The target was DNA polymerase III subunit chi from a Porticoccaceae bacterium.

Target sequence: MTRIDFKKFNNNEVCISGFIYNFIKSNYLRKNPVLCLVPSEEIKEKISNILWTQEPASFLPHSTSRTKELINISDKPEPLDHSNLLINFNEKSCDWFSRFDSVTEIIISDPTNIKAKQKSYTHYKRFGYEVAFEDLTVINS

Starting minibinder sequence: MSIAEEILEEILEDNKHFFKAFIEQYESAEKEGDEERMEKSIEDFIEFLEELEEEFEEKLEENQ

The predicted pose of the binder on its target:
Amino acid sequence: MTRIDFKKFNNNEVCISGFIYNFIKSNYLRKNPVLCLVPSEEIKEKISNILWTQEPASFLPHSTSRTKELINISDKPEPLDHSNLLINFNEKSCDWFSRFDSVTEIIISDPTNIKAKQKSYTHYKRFGYEVAFEDLTVINS
Amino acid sequence: MSIAEEILEEILEDNKHFFKAFIEQYESAEKEGDEERMEKSIEDFIEFLEELEEEFEEKLEENQ
């Protein structure tokens, strides 16, 4: 049954970037496929750059295309044959979330995002999924 | 504790992180003097409370 985790950040780009990099890296090293769903091409490029440049001489192979790889970053509402970990930067939950072993919903400290994520949280709970919440706004670098 | 009290406490505990999140949004807007964001934060919080009130009524009926 899909595990749902909400992770809430402040708007500190450095803290968000570091966490996301380490989170994706840990899954990559365990050979656990990751689909990272983003709302725009701009955000897709930002996350791709984080994976490319966050650590010197470290490369996290990934694709921003529609071809499935161990790590995919996509701005299209398609699962790309993934079924393991979904990281959702979109405001709304995915209708096809239940095909995944785990879903991580990203909350940023923005009124529109918080409202949308609260609705997703209630939705998951009403369907009877186990939902966890991790408040990461107090973590410094 | 009554059944109504148990239901209310469960709802509050389940949603405690979002109570905090909405309060933080209001406080952030207030610190910046952003009255438009303050008003939006209040509106969003009221909508959230309305949804919780509906859930409370549903759970009370289920325990008839």
């Amino acid at each position: 049954m899909t595990r749902i985790d909400f992770k809430k950040f402040n708007n500190n780009e450095v803290c968000i970037s570091g966490f996301i990099y380490n989170f994706i890296k840990s899954n990559y090293l365990r050979k656990n496929p990751v689909l990272c769903l983003v709302p725009s091409e701009e955000i897709k490029e930002k996350i791709s750059n984080i994976l490319w440049t966050q650590e010197p001489a470290s490369f996290l192979p990934h694709s921003t295309s529609r071809t499935k790889e161990l790590i995919n970053i996509s701005d299209k509402p398609e699962p790309l044959d993934h079924s393991n970990l979904l990281i959702n930067f979109n405001e709304k939950s995915c209708d096809w979330f239940s095909r995944f072993d785990s879903v991580t919903e990203i909350i940023i400290s923005d009124p529109t995002n918080i409202k949308a994520k609260q609705k997703s949280y209630t939705h998951y709970k009403r369907f009877g999924y186990e939902v966890a919440f991790e408040d990461l706004t107090v973590i410094n670098s | 504790m009554s059944i109504a009290e148990e239901i209310l406490e469960e709802i509050l505990e389940d949603n405690k992180h979002f109570f905090k999140a909405f309060i933080e949004q209001y406080e952030s807007a207030e610190k910046e003097g952003d009255e438009e964001r303050m008003e939006k934060s209040i509106e969003d919080f009221i909508e959230f409370l309305e949804e919780l009130e509906e859930e409370f009524e549903e759970k009370l009926e289920e325990n008839q």

All structures and outcomes below were computed rather than measured, and remain unverified predictions.

## Mutant 1

The binder received tyrosine in place of Phe18, valine in place of Glu24 and proline in place of Glu47. Predicted binding was greatly reduced relative to the starting design, which remained the template for further substitutions. No reliable complex emerged. Phe18, in the first helix, had nestled among target Ile107, Lys117, Gln118, Tyr121 and Phe133, while Glu24 had paired with target Lys8, and Glu47 with Lys115 and Lys119. Proline could also have distorted the second helix, but the effects were not separable.

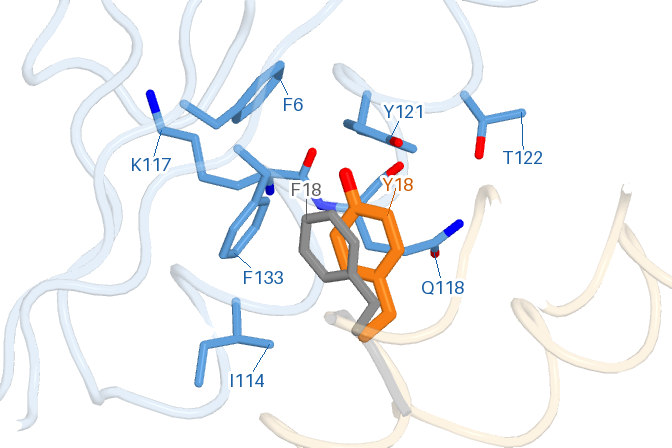
Tyrosine in place of Phe18, overlaid on the template's pose near target Ile114, Gln118, Tyr121 and Phe133, with the old side chain gray, the new orange and the target blue. Throughout, dashed lines are the polar contacts of just the one model drawn; the text counts only contacts that most of the models share.

## Mutant 2

Tyrosine in place of binder Phe22 was predicted to improve binding, and this mutant became the template. The ring still lay against target Ile114 and Gln118, and the added hydroxyl formed a hydrogen bond with Gln118. The gain probably came from satisfying a polar neighbor without giving up aromatic contact.

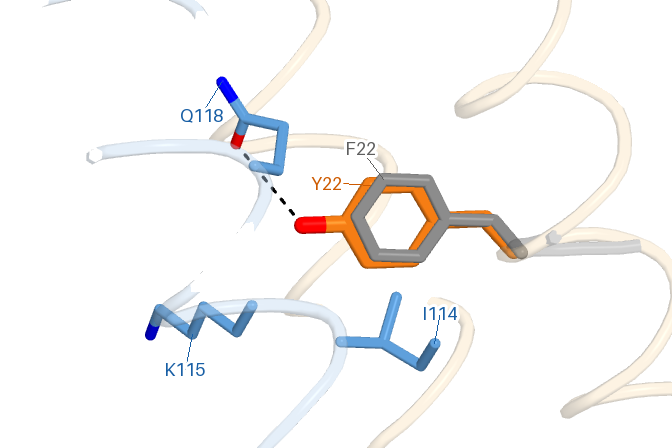
Tyrosine in place of Phe22, with target Ile114, Lys115 and Gln118.

## Mutant 3

With glutamine in place of Glu39 and asparagine in place of Asp44, the binder scored far below the template, which was kept. Its position on the target became uncertain. Both substitutions removed negative charge from the second helix. Glu39 had no consistent partner, whereas Asp44 had formed a salt bridge with target Lys115 that a neutral amide could not reproduce.

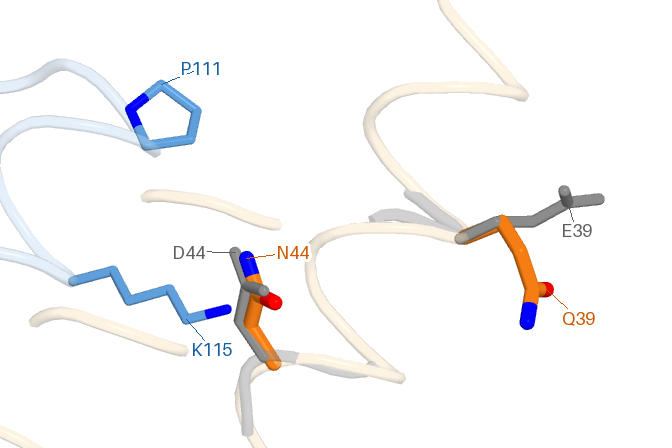
Asparagine in place of Asp44 and glutamine in place of Glu39, overlaid on the template's pose near target Pro111 and Lys115.

## Mutant 4

Asparagine in place of Gln25 and methionine in place of Phe48 together impaired predicted binding and were not retained. Gln25 had rested against target Pro111 and Ile114, which the shorter asparagine only grazed. Methionine preserved the contact of position 48 with target Gln118, but the hydrogen bond from binder Tyr22 to that residue disappeared. Either substitution could have loosened the fit.

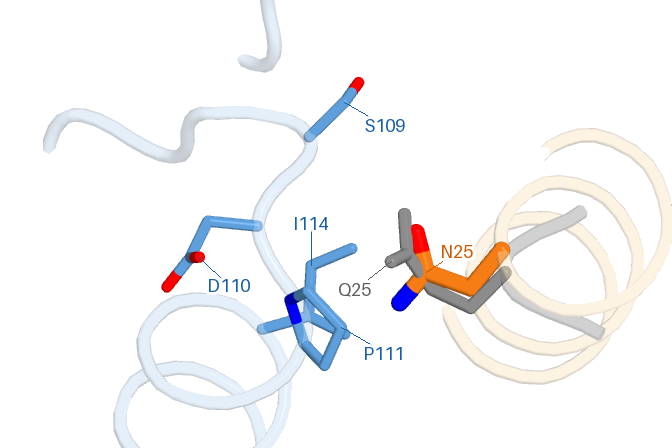
Asparagine in place of Gln25, with target Ser109, Asp110, Pro111 and Ile114.

## Mutant 5

The modelled interface deteriorated sharply with histidine in place of binder Phe48, and the template stood. Phenylalanine had lain against target Gln118; with histidine, no dependable binding arrangement was found. The smaller, more polar ring may have covered Gln118 poorly or weakened the packing between the binder's helices.

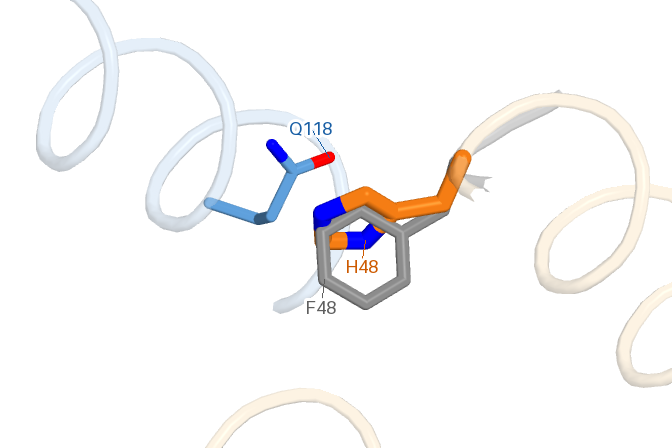
Histidine in place of Phe48, overlaid on the template's pose beside target Gln118.

## Mutant 6

This mutant carried tyrosine in place of both Phe18 and Gln25. It was predicted to bind much worse and was discarded. The binder adopted a different pose, in which Tyr18 hydrogen-bonded to target Ser93 and touched His123, while Tyr25 met target Phe127. The original site may have lacked room for a hydroxyl at position 18 or a ring at position 25.

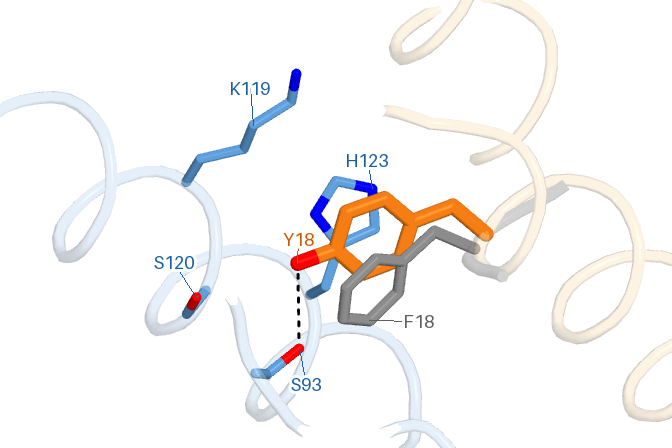
Tyrosine in place of Phe18, with the earlier binder overlaid on the new pose near target Ser93, Lys119, Ser120 and His123.

## Mutant 7

Alanine in place of Ser28, lysine in place of Arg37 and isoleucine in place of Glu55 improved predicted binding, and all three entered the template. None of the old residues had engaged the target consistently. Of the new ones, only Ile55 did, leaning against target Arg126, whose long side chain offers some nonpolar surface. Binder Glu51 gained contact with target Thr122 and lost its salt bridge to Lys119. Ile55 was a plausible contributor but was not tested alone.

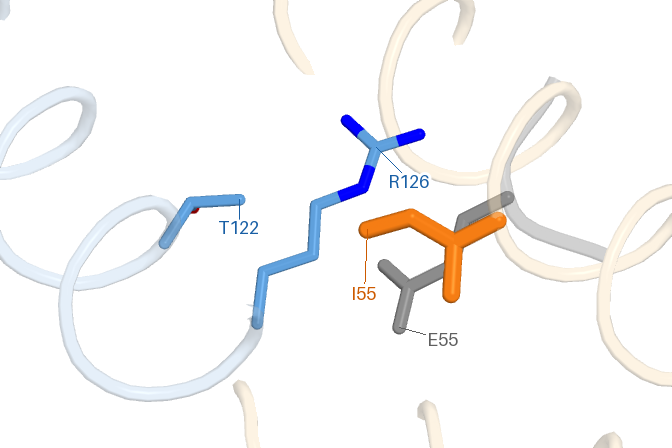
Isoleucine in place of Glu55, with target Thr122 and Arg126.

## Mutant 8

Glutamate in place of Asp14, combined with valine in place of Phe48, scored far below the template and was dropped. The complex could no longer be modelled with confidence. Asp14 had formed a backbone hydrogen bond with target Tyr121 and a salt bridge with Lys125. Glutamate kept the charge but extended its reach, while valine removed the ring beside target Gln118. Mutant 5 suggested that losing Phe48 could have been enough.

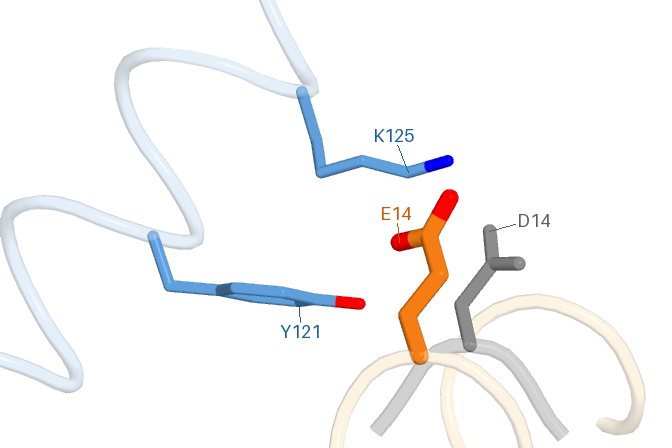
Glutamate in place of Asp14, with target Tyr121 and Lys125.

## Mutant 9

The substitutions were leucine in place of Lys20, tyrosine in place of Ala21 and glutamine in place of Glu58. Predicted binding fell steeply, so the template was kept. Leu20 gave up a salt bridge to target Asp135, and Gln58 exchanged one with Arg126 for side-chain contact and a hydrogen bond to its backbone. Tyr21 lay against target Ile114, whereas alanine had touched Lys8. Binder Phe18 lost target Ile107 and Lys117, and Glu24 lost Lys8; new contacts along the second helix evidently did not compensate.

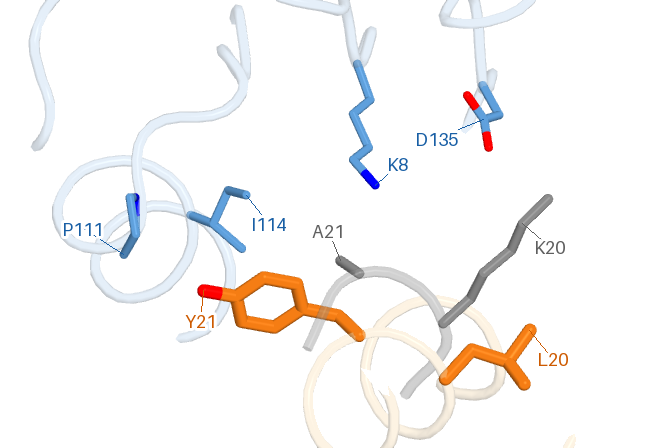
Tyrosine in place of Ala21 and leucine in place of Lys20, with target Lys8, Pro111, Ile114 and Asp135.

## Mutant 10

On its own, tyrosine in place of Ala21 was predicted to impair binding severely, and it was not adopted. Position 21 again traded target Lys8 for Ile114, and binder Phe18 again lost Ile107 and Lys117. The bridge from binder Lys20 to target Asp135 also broke, although Ile55 reached target Thr122. The bulky ring probably propped the first helix away from the target's strands, which could account for much of the previous result.

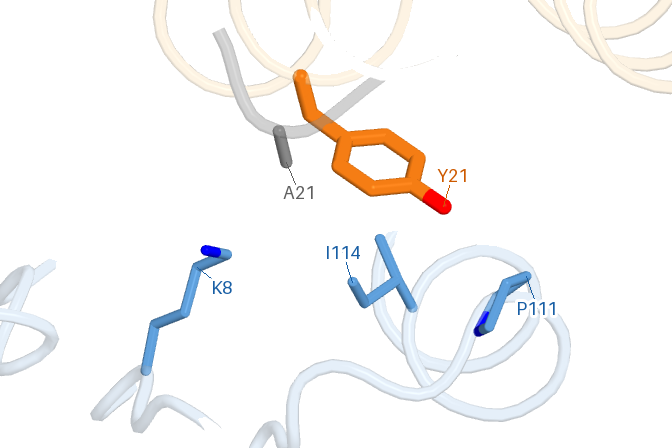
Tyrosine in place of Ala21, with target Lys8, Pro111 and Ile114.

## Mutant 11

A binder with tryptophan in place of Asp44 and tyrosine in place of Glu51 scored below the template and was set aside. Trp44 spread across target Pro111, Thr112 and Lys115 but could not keep the salt bridge. Tyr51 still touched target Thr122, without the former hydrogen bond to Gln118, and binder Glu47 lost its bridge to Lys119. The added aromatic surface apparently did not make up for these polar interactions.

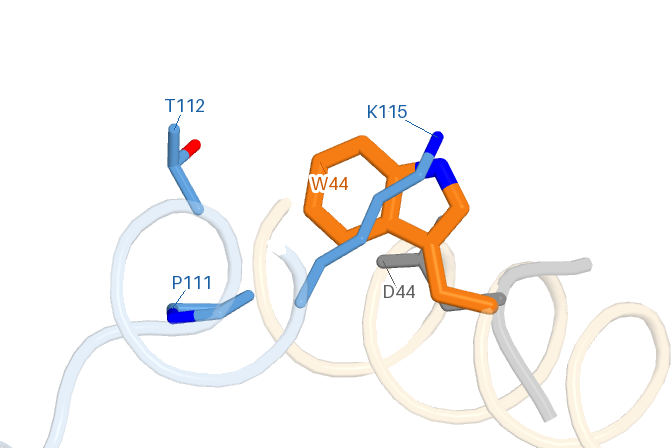
Tryptophan in place of Asp44, with target Pro111, Thr112 and Lys115.

## Mutant 12

The modelled interface improved with histidine in place of Asn15 and valine in place of Ala21, making this the new template. Asn15 had only brushed target Tyr121 and Thr122; histidine settled against both and hydrogen-bonded to Thr122. Valine kept target Lys8 and added Ile114, apparently filling a space too small for tyrosine. The pair succeeded despite the loss of salt bridges from binder Lys20 to target Asp135 and from Glu24 to Lys8, though their separate contributions were unknown.

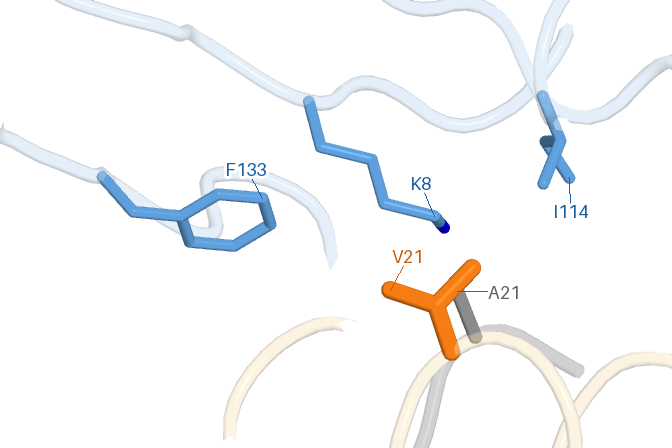
Valine in place of Ala21, with target Lys8, Ile114 and Phe133.

## Mutant 13

Asparagine in place of Asp44, now alone, reduced predicted binding and was not kept. The amide still touched target Lys115 and made a hydrogen bond to the backbone of Pro111, but the salt bridge was gone, and binder Phe18 lost target Lys117. Because the two side chains are similar in size, the result pointed to the importance of the charge.

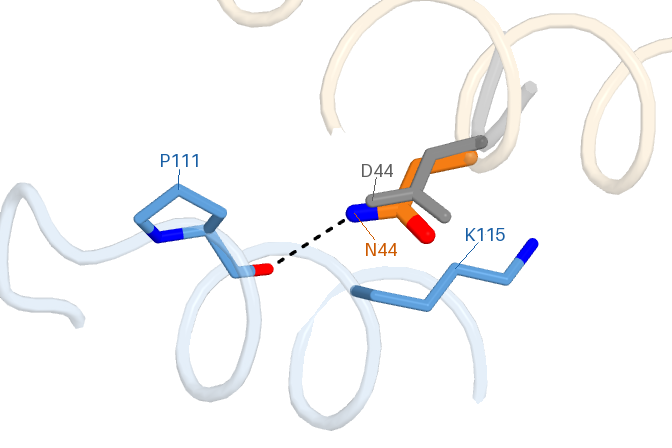
Asparagine in place of Asp44, with target Pro111 and Lys115.

## Mutant 14

With threonine in place of Ser41, the binder scored above the template and replaced it. Neither residue at this second-helix position made lasting contact with the target, so the contacts did not explain the gain.

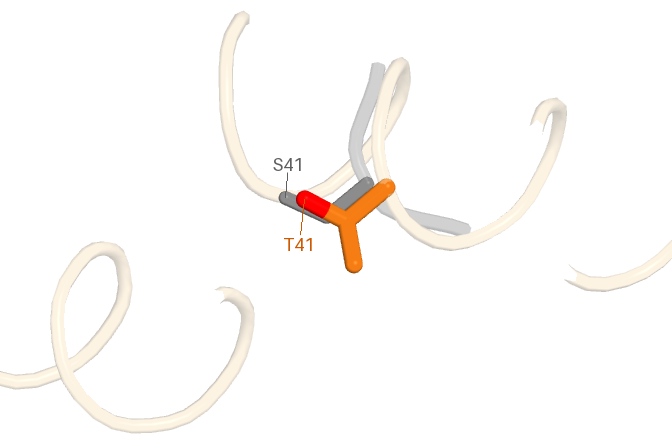
Threonine in place of Ser41, with no target residue close enough to be drawn.

## Mutant 15

Predicted binding was essentially unchanged by isoleucine in place of both Lys37 and Glu47, and the template stayed. Ile37 touched target Pro111 as lysine had. Ile47 only skimmed target Lys115 and Lys119, with which glutamate had formed salt bridges. Those bridges therefore seemed dispensable, unless Ile37 offset their loss.

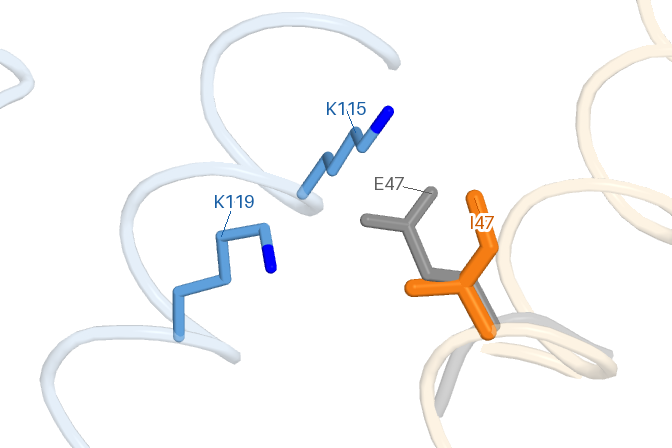
Isoleucine in place of Glu47, with target Lys115 and Lys119.

## Mutant 16

Tryptophan in place of Asp44, as a single substitution, was predicted to bind worse and was left out. The indole again covered target Pro111, Thr112 and Lys115 at the expense of the salt bridge, and binder Lys40 lost contact with Pro111. Even relief of the like-charge approach between Lys40 and target Lys115 did not compensate. As with asparagine, the missing carboxylate was the likely cause.

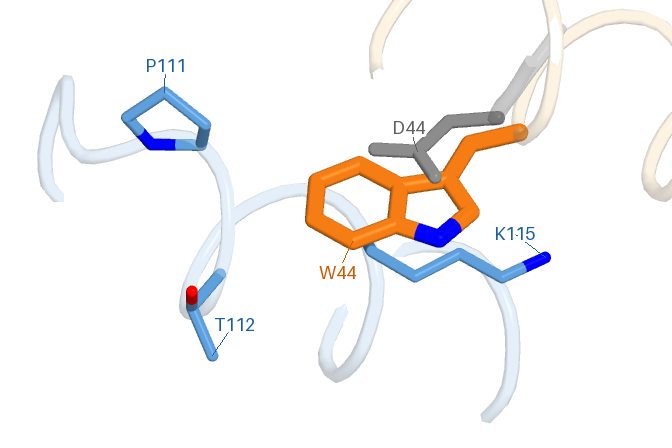
Tryptophan in place of Asp44, with target Pro111, Thr112 and Lys115.

## Mutant 17

Glutamine in place of binder Glu51 scored about level with the template, which was retained. Both side chains hydrogen-bonded to target Gln118, suggesting that this position needed a polar group of suitable reach more than a charge.

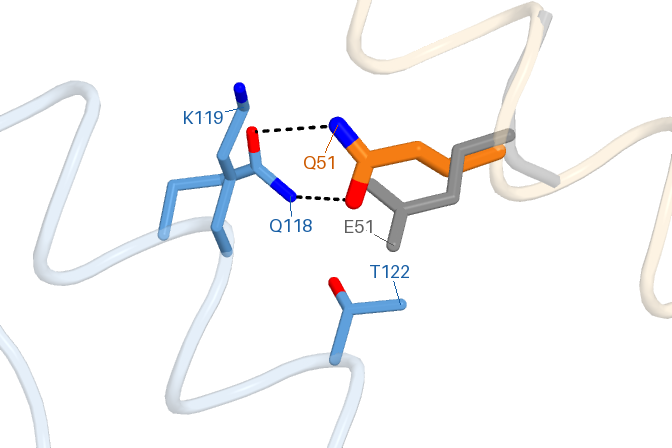
Glutamine in place of Glu51, with target Gln118, Lys119 and Thr122.

## Mutant 18

Histidine in place of Phe18 and serine in place of Tyr22 greatly reduced predicted binding, and neither was carried forward. No credible complex was obtained. Histidine put a polar ring beside target Ile107, Tyr121 and Phe133, and serine was probably too short to cover Ile114 or reach Gln118 as tyrosine had. Either loss could have undermined the first helix's hold.

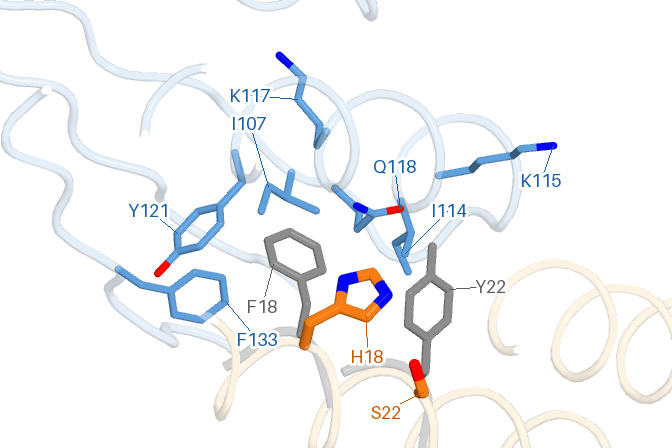
Histidine in place of Phe18 and serine in place of Tyr22, overlaid on the template's pose near target Ile107, Ile114, Gln118, Tyr121 and Phe133.

## Final design

Mutant 14 was the best design overall. It carried His15, Val21, Tyr22, Ala28, Lys37, Thr41 and Ile55, and was predicted to bind far better than the starting design, through a confidently modelled interface.

Final sequence: MSIAEEILEEILEDHKHFFKVYIEQYEAAEKEGDEEKMEKTIEDFIEFLEELEEIFEEKLEENQ

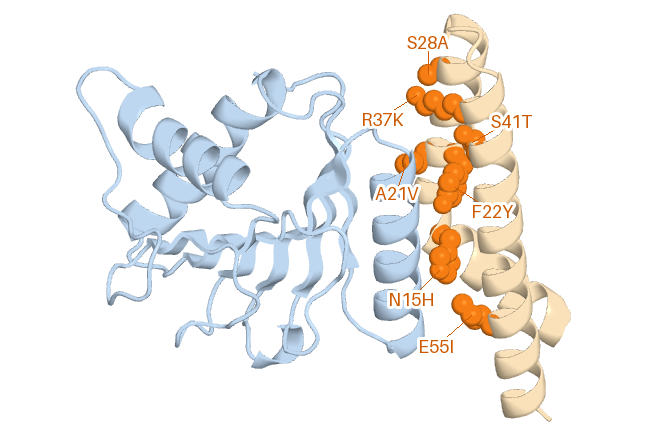
The final complex, with the target pale blue, the binder pale orange and side chains differing from the start as orange spheres.

## Interface preferences

The predictions favored a closely fitting, largely nonpolar face on the binder's first helix. Phe18 made the broadest contact, spanning target Ile107, Lys117, Gln118, Tyr121 and Phe133; every mutant replacing it fared much worse, although each carried other substitutions. Position 21 suited a compact side chain such as valine, against target Lys8, Ile114 and Phe133. Position 22 favored tyrosine, which covered Ile114 and hydrogen-bonded to Gln118. Binder Asp14 and His15 extended this face to target Tyr121, Thr122 and Lys125, though neither was tested alone.

On the second helix, the predictions favored aspartate at position 44, opposite target Lys115, and phenylalanine at position 48, beside Gln118. Position 51 accepted glutamate or glutamine as a hydrogen-bond partner for Gln118, and the charge at position 47 appeared less important. Ile55 and Glu58 met target Arg126, while Thr41 helped without an evident contact.

The predictions argued against a large ring at position 21, neutral replacements for Asp44 and histidine at position 48. Less certainly, they also disfavored polar rings at position 18, shorter side chains at positions 22 and 25, and proline within the second helix.